# Stepwise mutation of a minibinder against a bacterial ABM domain-containing protein

The target was a bacterial ABM domain-containing protein.

Target sequence: MIVRTWRCQALADRADAYHAYLTGTVFRSLDDIDGHRGAYLLRRDLDGESAGQVEFQAITFWDSVEAIKQYAGEEIGVAVVKPEAKAMLSDFDRFVHHYTLIHDTVRDGGGSFHPPL

Starting binder sequence: HHHHHHLSREEREEEEEFEEDFDEAIDIMNIVIENVKNGPLSDLKGLMALFDFLYELMSNRMDELGLDFSEERKELGKKRKEFDEAVAKKLQ

Co-folded model of the target and the binder:
């Protein structure tokens, strides 16, 4: 299991549009790829010098590099951001990170994570 | 109507780049409309935000470029109408 991670940042007034773009287009298209196993989208409202901006972390799960290449092309570690997506973002990572999943209590347990409250 | 032979090289390159971006935006709008029709009400706010953003982005790009985009403006207007109808039906 390979975990693919990518970070970006949007202004708060674009955050809802960008969320809908990722989940309704990109993540939905991943469901059609053999070897894609799921996705999370994380959101964090920024503070300090970046106040009024929203950070997103896309976390996707894959069986193999070959499966990732069907989505990302040959250079899986380089972020390719379409012009219309870039127009919603104030910043984004130029590189995409890939991790080997070495321990999983959420997916392997067959249950849900239930945080306090 | 502009023939390619009457456009400058810079104008042709700008038009071609815009047309690729426009075709992608229309494809996304089609997906958004399908998601309104087939998806949960909880997605609607984000789908409206995305549609409105793309609509304004393409409209502003056409205004900024100053070339003849009459066909593209008609297609964009049709998508606005289709989207508004899908939202209205969803909220019935």
């Amino acid at each position: 299991m390979i975990v693919r991670t990518w970070r970006c940042q949007a202004l708060a007034d674009r955050a809802d549009a960008y969320h809908a773009y990722l989940t309704g287009t990109v993540f939905r298209s991943l469901d059609d790829i053999d070897g894609h196993r799921g996705a999370y989208l994380l959101r964090r409202d920024l503070d300090g010098e970046s106040a009024g901006q929203v950070e997103f972390q896309a976390i996707t799960f894959w069986d193999s590099v070959e499966a990732i290449k069907q989505y990302a092309g040959e250079e899986i570690g380089v972020a390719v951001v379409k012009p219309e997506a870039k127009a919603m973002l104030s910043d984004f990572d130029r590189f995409v990170h890939h991790y080997t999943l070495i321990h999983d209590t959420v997916r392997d347990g067959g249950g849900s994570f239930h945080p306090p409250l | 109507h502009h023939h390619h032979h009457h456009l400058s090289r810079e104008e042709r390159e700008e038009e071609e780049e815009f047309e690729e971006d426009f075709d992608e935006a229309i494809d996304i709008m089609n997906i958004v409309i399908e998601n309104v029709k087939n998806g949960p009400l909880s997605d609607l706010k984000g789908l409206m935000a995305l549609f409105d953003f793309l609509y304004e982005l393409m409209s502003n790009r056409m205004d900024e470029l100053g070339l003849d985009f009459s066909e593209e403006r008609k297609e964009l207007g049709k998508k606005r109408k289709e989207f508004d109808e899908a939202v209205a039906k969803k909220l019935q």

All structures and effects on binding described here were computed, not measured.

## Step 1

The starting binder received D21->L, I28->V, S59->H and L65->I. In helix 1, D21 had touched target P83 near the like-charged E84, and I28 had contacted target Y21 and E84. S59 and L65, in helix 2, had no steady target contact.

The set was predicted to strengthen binding and became the working design. L21 lay against target P83 and E84, and V28 against target Y21 and T25. Relief of charge repulsion plausibly helped, although no mutation was isolated.

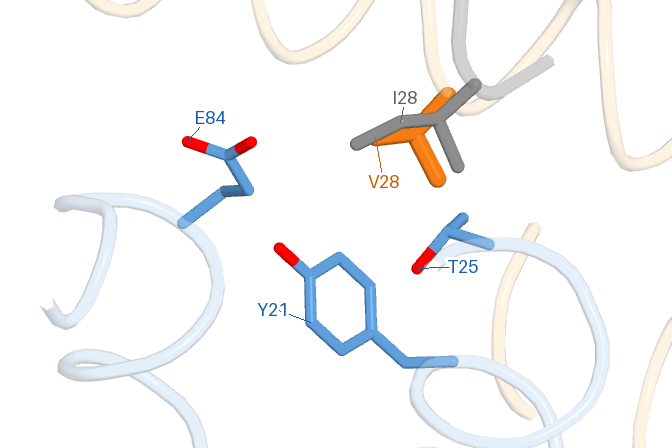
I28->V beside target Y21, T25 and E84, with the old side chain gray, the new one orange and target residues blue. Here and below, any dashes link polar atoms that lie close in one sampled model; the text counts only contacts that most of the models share.

## Step 2

F53->Q and L57->W altered helix 2, where F53 had rested on target R14, A87 and M88, and L57 on target A87.

The pair was predicted to weaken binding greatly and was discarded. Q53 met target A17 instead, while W57 covered target P83, E84 and A87. Lost aromatic packing or the bulk of tryptophan could have been responsible.

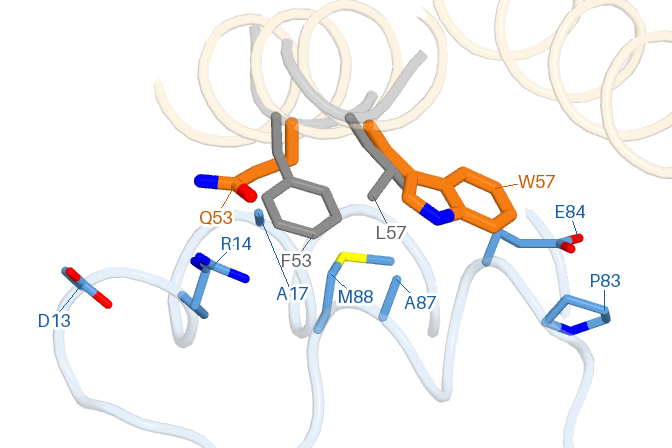
F53->Q and L57->W with target R14, A17, P83, E84, A87 and M88.

## Step 3

E24->D shortened a helix 1 acid near target E84, and L47->D replaced a helix 2 leucine that grazed target A20.

Predicted to strengthen binding, both entered the working design. Their contacts were essentially unchanged, though binder N35 regained a hydrogen bond to the target G24 backbone. The contacts offered no clear explanation for the gain.

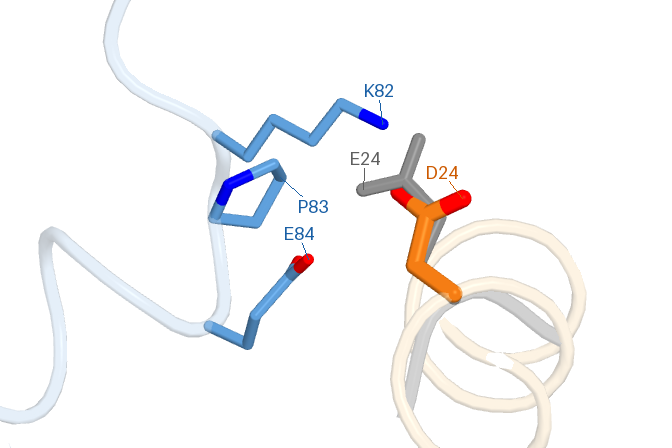
E24->D near target K82, P83 and E84.

## Step 4

N35->R was paired with K74->A. N35, in helix 1, had hydrogen-bonded to target R28 and the G24 backbone; K74, in helix 3, had no stable target partner.

Predicted binding stayed about the same, and neither was kept. R35 hydrogen-bonded to target T23 and the A20 backbone, and binder K45 formed a salt bridge with target D16, but binder I31 left target T25. These changes may have cancelled out.

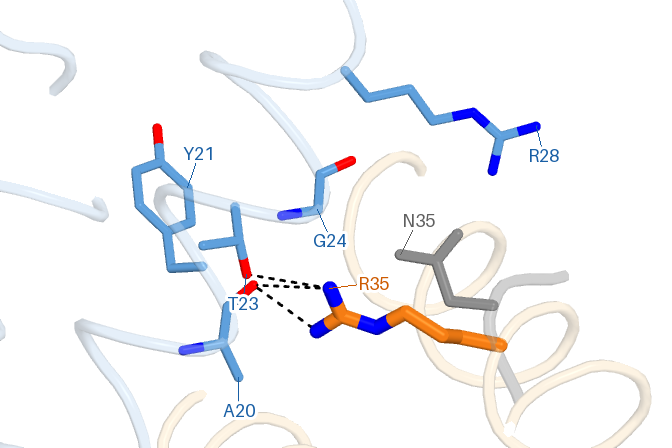
N35->R among target A20, T23, G24 and R28.

## Step 5

V28->I and L54->H were introduced together. V28 had by now been touching target Y21 and E84, while L54, in helix 2, only brushed the latter.

This variant was dropped because it was predicted to weaken binding sharply. Both new residues contacted target E84, but binder L21 lost target P83 and E84, and binder L57 lost target A87. Histidine may have wedged the neighboring surfaces apart.

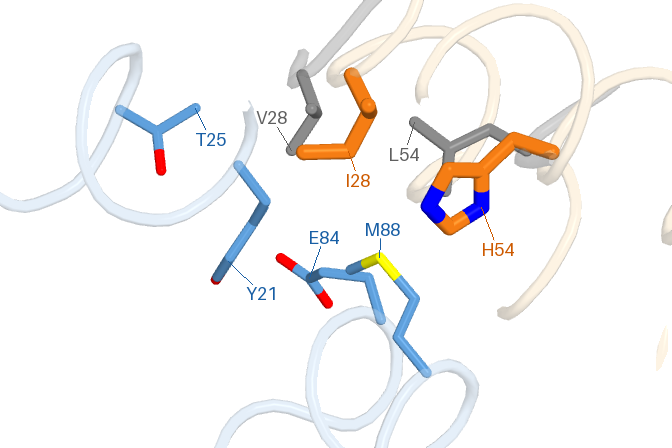
V28->I and L54->H with target Y21, T25, E84 and M88.

## Step 6

The reversions L21->D, V28->I and D47->L accompanied I33->K. L21 had contacted target P83 and E84, V28 target Y21 and E84, and D47, marginally, target A20. I33, in helix 1, made no lasting target contact.

Together they were predicted to weaken binding substantially, so the working design stood. I28 added target T25, but binder A49 lost target D16, and D21 again placed an acid beside target E84. Renewed repulsion would be consistent with step 1.

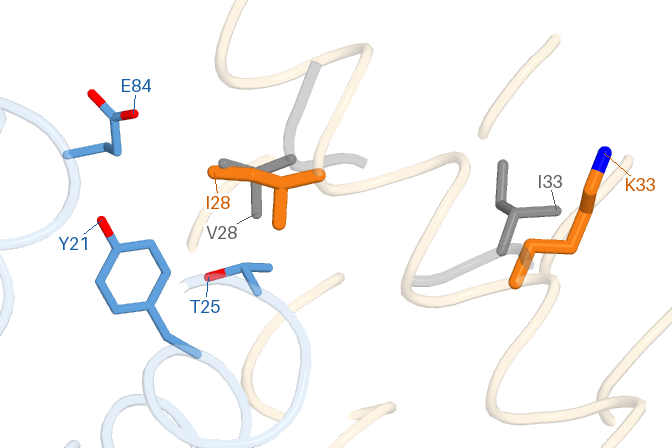
V28->I and I33->K with target Y21, T25 and E84.

## Step 7

A49->G and L50->F changed neighbors in helix 2. A49 had sat against target D16 and A17, and L50 among target A17, A20, Y21 and M88.

Binding was predicted to weaken severely, and the pair was rejected. The binder could not be placed reliably, leaving its contacts unknown. Phenylalanine may have overfilled the leucine site, and glycine may have destabilized the helix.

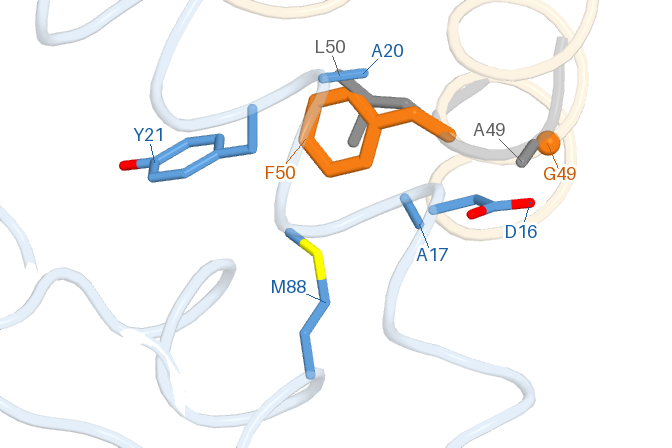
L50->F and A49->G overlaid on the earlier pose, with target D16, A17, A20, Y21 and M88.

## Step 8

This step combined L21->G, I31->L, G46->K and A49->L. In helix 1, L21 had met target P83 and E84, and I31 target T25. In helix 2, G46 had skimmed target D16, A17 and A20, with A49 resting on the first two.

The combination was predicted to weaken binding greatly and was set aside. No dependable bound arrangement emerged. Larger residues at 46 and 49 perhaps lacked room, although losing the L21 side chain could also have mattered.

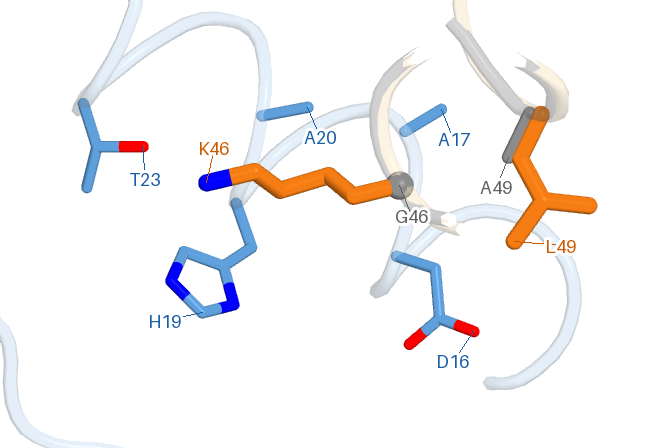
G46->K and A49->L superimposed on the earlier pose, near target D16, A17 and A20.

## Step 9

I31->G removed a side chain touching target T25, while M62->I changed a helix 2 residue without steady target contact.

Little change in binding was predicted, and neither was adopted. G31 only grazed target R28, and binder N35 lost its bond to target G24. Salt bridges from binder D24 and K45 to target K82 and D16, respectively, may have compensated.

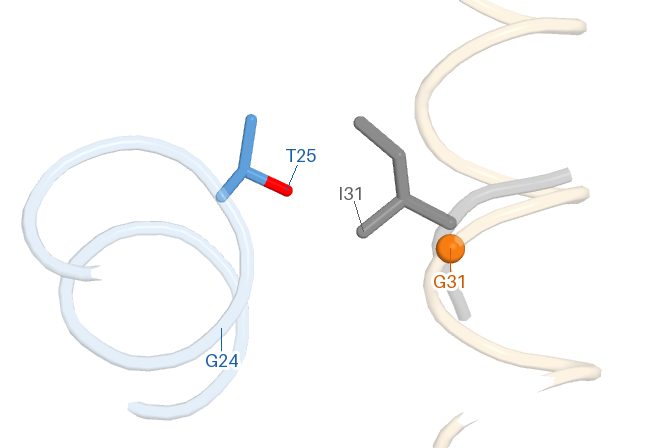
I31->G beside target G24 and T25.

## Step 10

The mutations were L21->H, D24->F, D47->W and F53->Y. L21 had touched target P83 and E84, with D24 near the latter. D47 had brushed target A20, and F53 had covered target R14, A87 and M88.

They were predicted to weaken binding and were not retained. H21 and Y53 hydrogen-bonded to target E84 (Y53 to its backbone), and F24 and W47 added packing. However, binder L50 lost target M88, and binder I31 and N35 lost target T25 and G24, respectively. The added bulk possibly displaced better-fitting contacts.

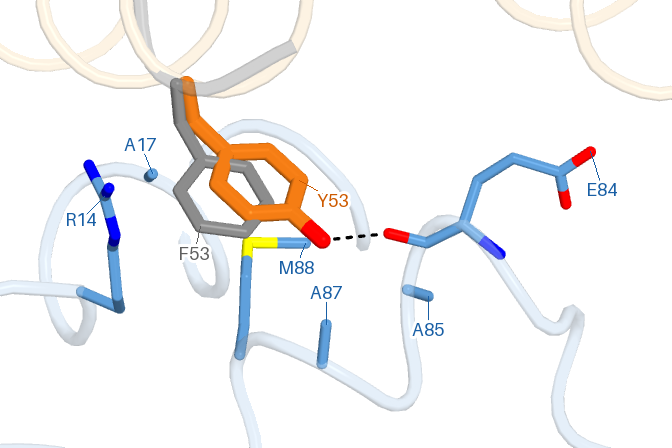
F53->Y among target R14, E84, A87 and M88.

## Step 11

N35->R returned alongside E19->M. N35 had bonded to target G24 and R28, whereas E19, in helix 1, had no persistent target contact.

The pair left predicted binding essentially unchanged and was not carried forward. R35 again reached target A20 and T23, with the same gains and losses elsewhere as in step 4, suggesting an even trade.

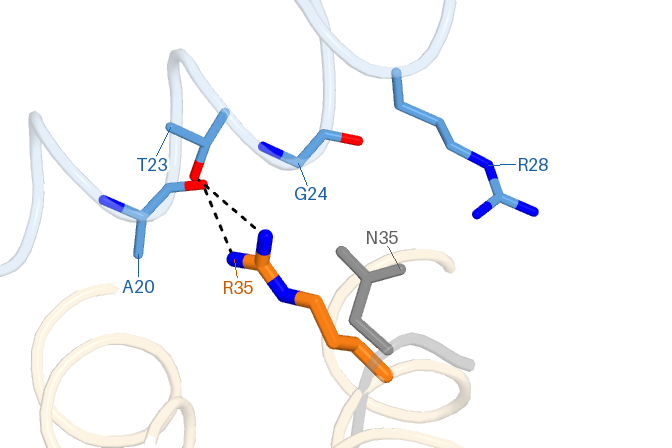
N35->R with target A20, T23, G24 and R28.

## Step 12

V28->I was combined with N35->R. V28 had lain against target Y21 and E84, and N35 had bonded to target G24 and R28.

No appreciable effect on binding was predicted, and the working design remained. I28 kept the valine's partners, while R35 bonded to target A20 and T23. Isoleucine thus seemed tolerable, pointing to its companion mutations as the likelier causes in steps 5 and 6.

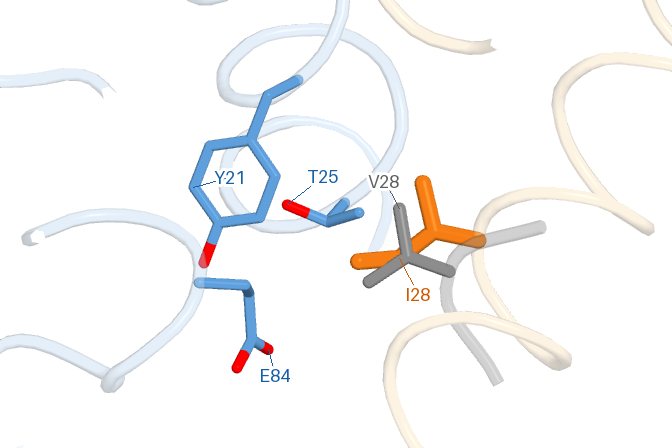
V28->I against target Y21, T25 and E84.

## Step 13

A25->V and I31->Q both fell in helix 1. A25 had lacked a steady target partner, and I31 had touched target T25.

These mutations were predicted to strengthen binding and joined the working design. V25 brushed target E84, while Q31 contacted target R28 as well as T25. Glutamine's longer, polar side chain may have suited this polar patch, though its effect was not separated from valine's.

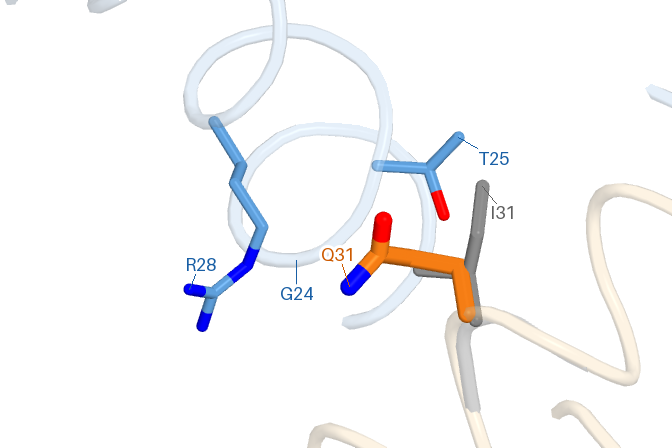
I31->Q beside target G24, T25 and R28.

## Step 14

V25->T and F53->M replaced a valine in glancing contact with target E84 and the ring lying on target R14, A87 and M88.

Binding was predicted to weaken, so neither was kept. T25 still grazed target E84. M53 held target R14 and M88 but not A87, and binder A49 lost target D16. Flexible methionine probably replaced the flat ring only in part.

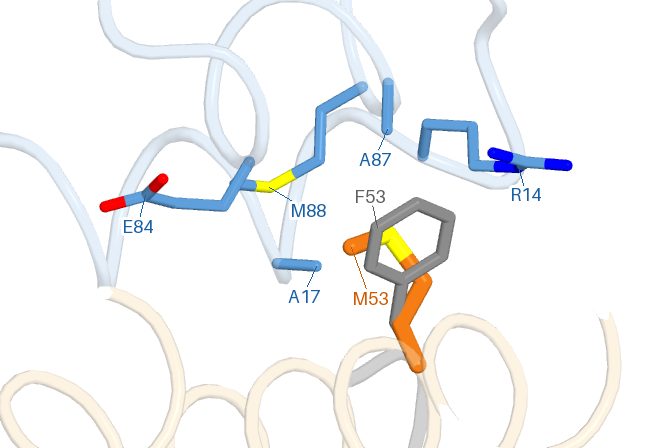
F53->M with target R14, A87 and M88.

## Step 15

D47->E and L54->Y enlarged residues that had only lightly touched target A20 and E84, respectively.

The variant was predicted to weaken binding markedly and was abandoned. E47 skimmed target A20 and G24, while Y54 pressed on target E84 and hydrogen-bonded to its backbone. These contacts did not explain the loss, although step 5 also suggested that a ring fitted poorly at binder position 54.

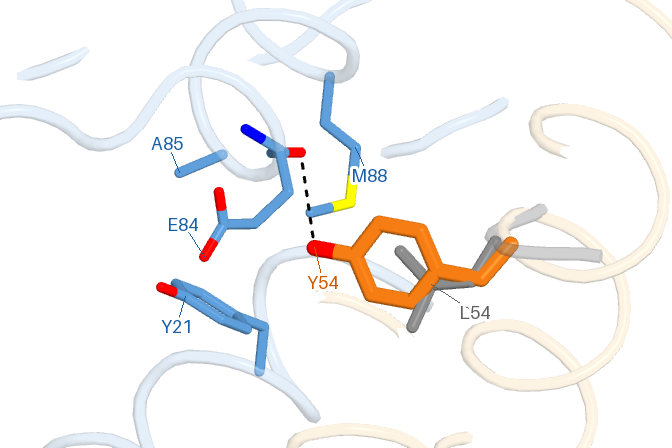
L54->Y near target Y21, E84, A85 and M88.

## Step 16

Helix 2 received D47->A, A49->E, F53->W and L54->E. D47 and L54 had grazed target A20 and E84, respectively. A49 had touched target D16 and A17, and F53 target R14, A87 and M88.

Predicted to weaken binding severely, the set was discarded. Its position on the target was uncertain. The glutamates may have been repelled by target D16 and E84, and tryptophan may have been too large.

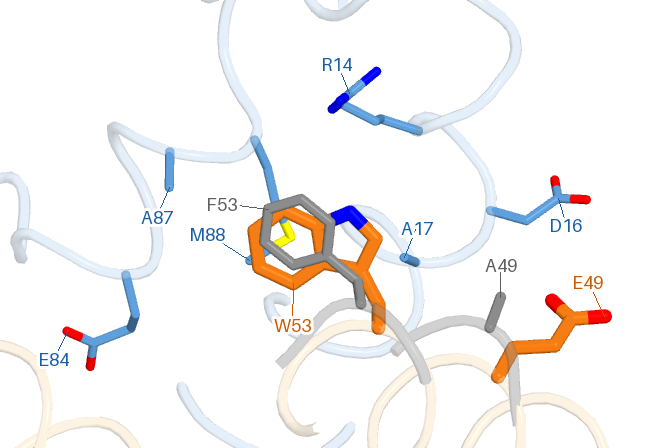
F53->W and A49->E laid over the earlier pose, with target R14, D16, A17, A87 and M88.

## Step 17

Q31->H and D47->Y replaced the glutamine contacting target T25 and R28 and the aspartate just reaching target A20.

The pair was predicted to weaken binding and was not adopted. H31 kept only target T25, while Y47 lay on target A20 and G24. Losing the target R28 contact may have cost more than the added packing returned.

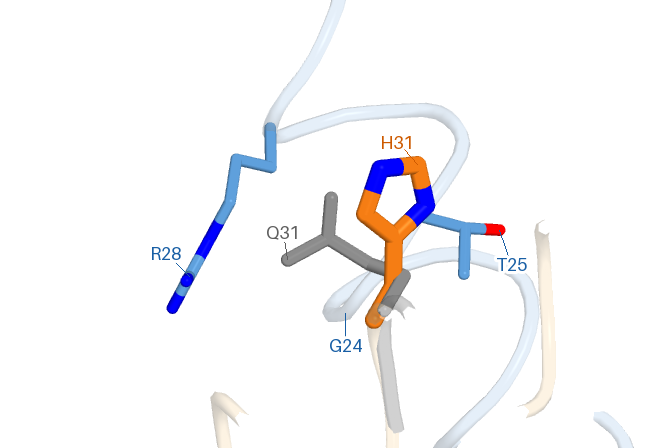
Q31->H next to target G24, T25 and R28.

## Step 18

L21->Q accompanied L50->I. L21 had rested on target P83 and E84, and L50 on target A17, A20, Y21 and M88.

The two were predicted to weaken binding greatly and were rejected. Q21 made only faint contact with its partners, whereas I50 kept all of its own. Lost packing at 21 was a plausible cause, though isoleucine's different branching might also have fitted less well.

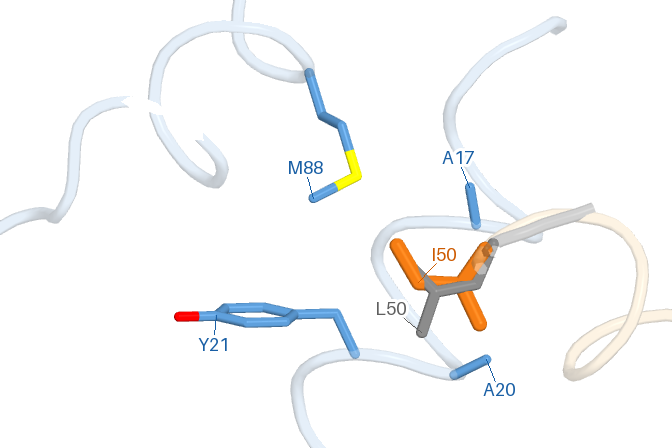
L50->I among target A17, A20, Y21 and M88.

## Final design and the target's preferences

The best design came from step 13 and was predicted to bind far more strongly than the start. It carried D21->L, E24->D, A25->V, I28->V, I31->Q, L47->D, S59->H and L65->I.

Final binder sequence: HHHHHHLSREEREEEEEFEELFDDVIDVMNQVIENVKNGPLSDLKGDMALFDFLYELMHNRMDEIGLDFSEERKELGKKRKEFDEAVAKKLQ

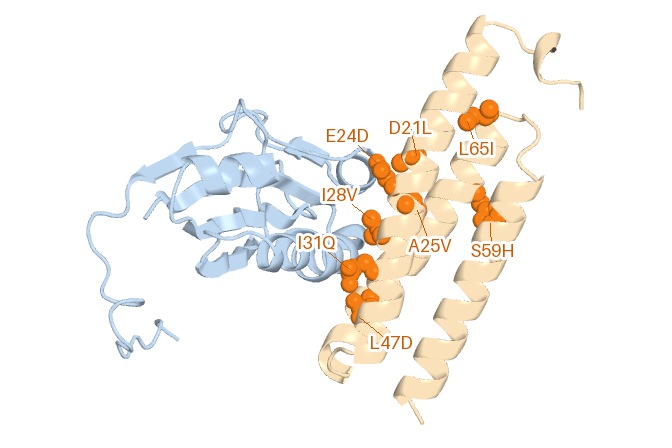
The final complex, with the target pale blue, the binder pale orange and side chains differing from the start as orange spheres.

The predictions favored a closely fitted nonpolar core on binder helix 2, although grouped mutations made each preference an inference. It comprised leucine at 50 against target A17, A20, Y21 and M88, phenylalanine at 53 over target R14, A87 and M88, and leucine at 57 on target A87. Small residues at binder positions 46 and 49, leucine at 54 and aspartate at 47 bordered this core, while binder K45 paired with target D16.

On helix 1, they favored leucine at 21 against target P83 and E84, valine or isoleucine at 28 against target Y21, and glutamine at 31 beside target T25 and R28, together with valine at 25. Binder position 35 accepted asparagine or arginine as a hydrogen-bonding group.

Predicted binding suffered in variants with an acid at binder position 21, 49 or 54, larger residues at 46 or 49, rings at 47 or 54, or any tested replacement of L50 or F53. Extra contacts from bulkier side chains were no reliable sign of improvement.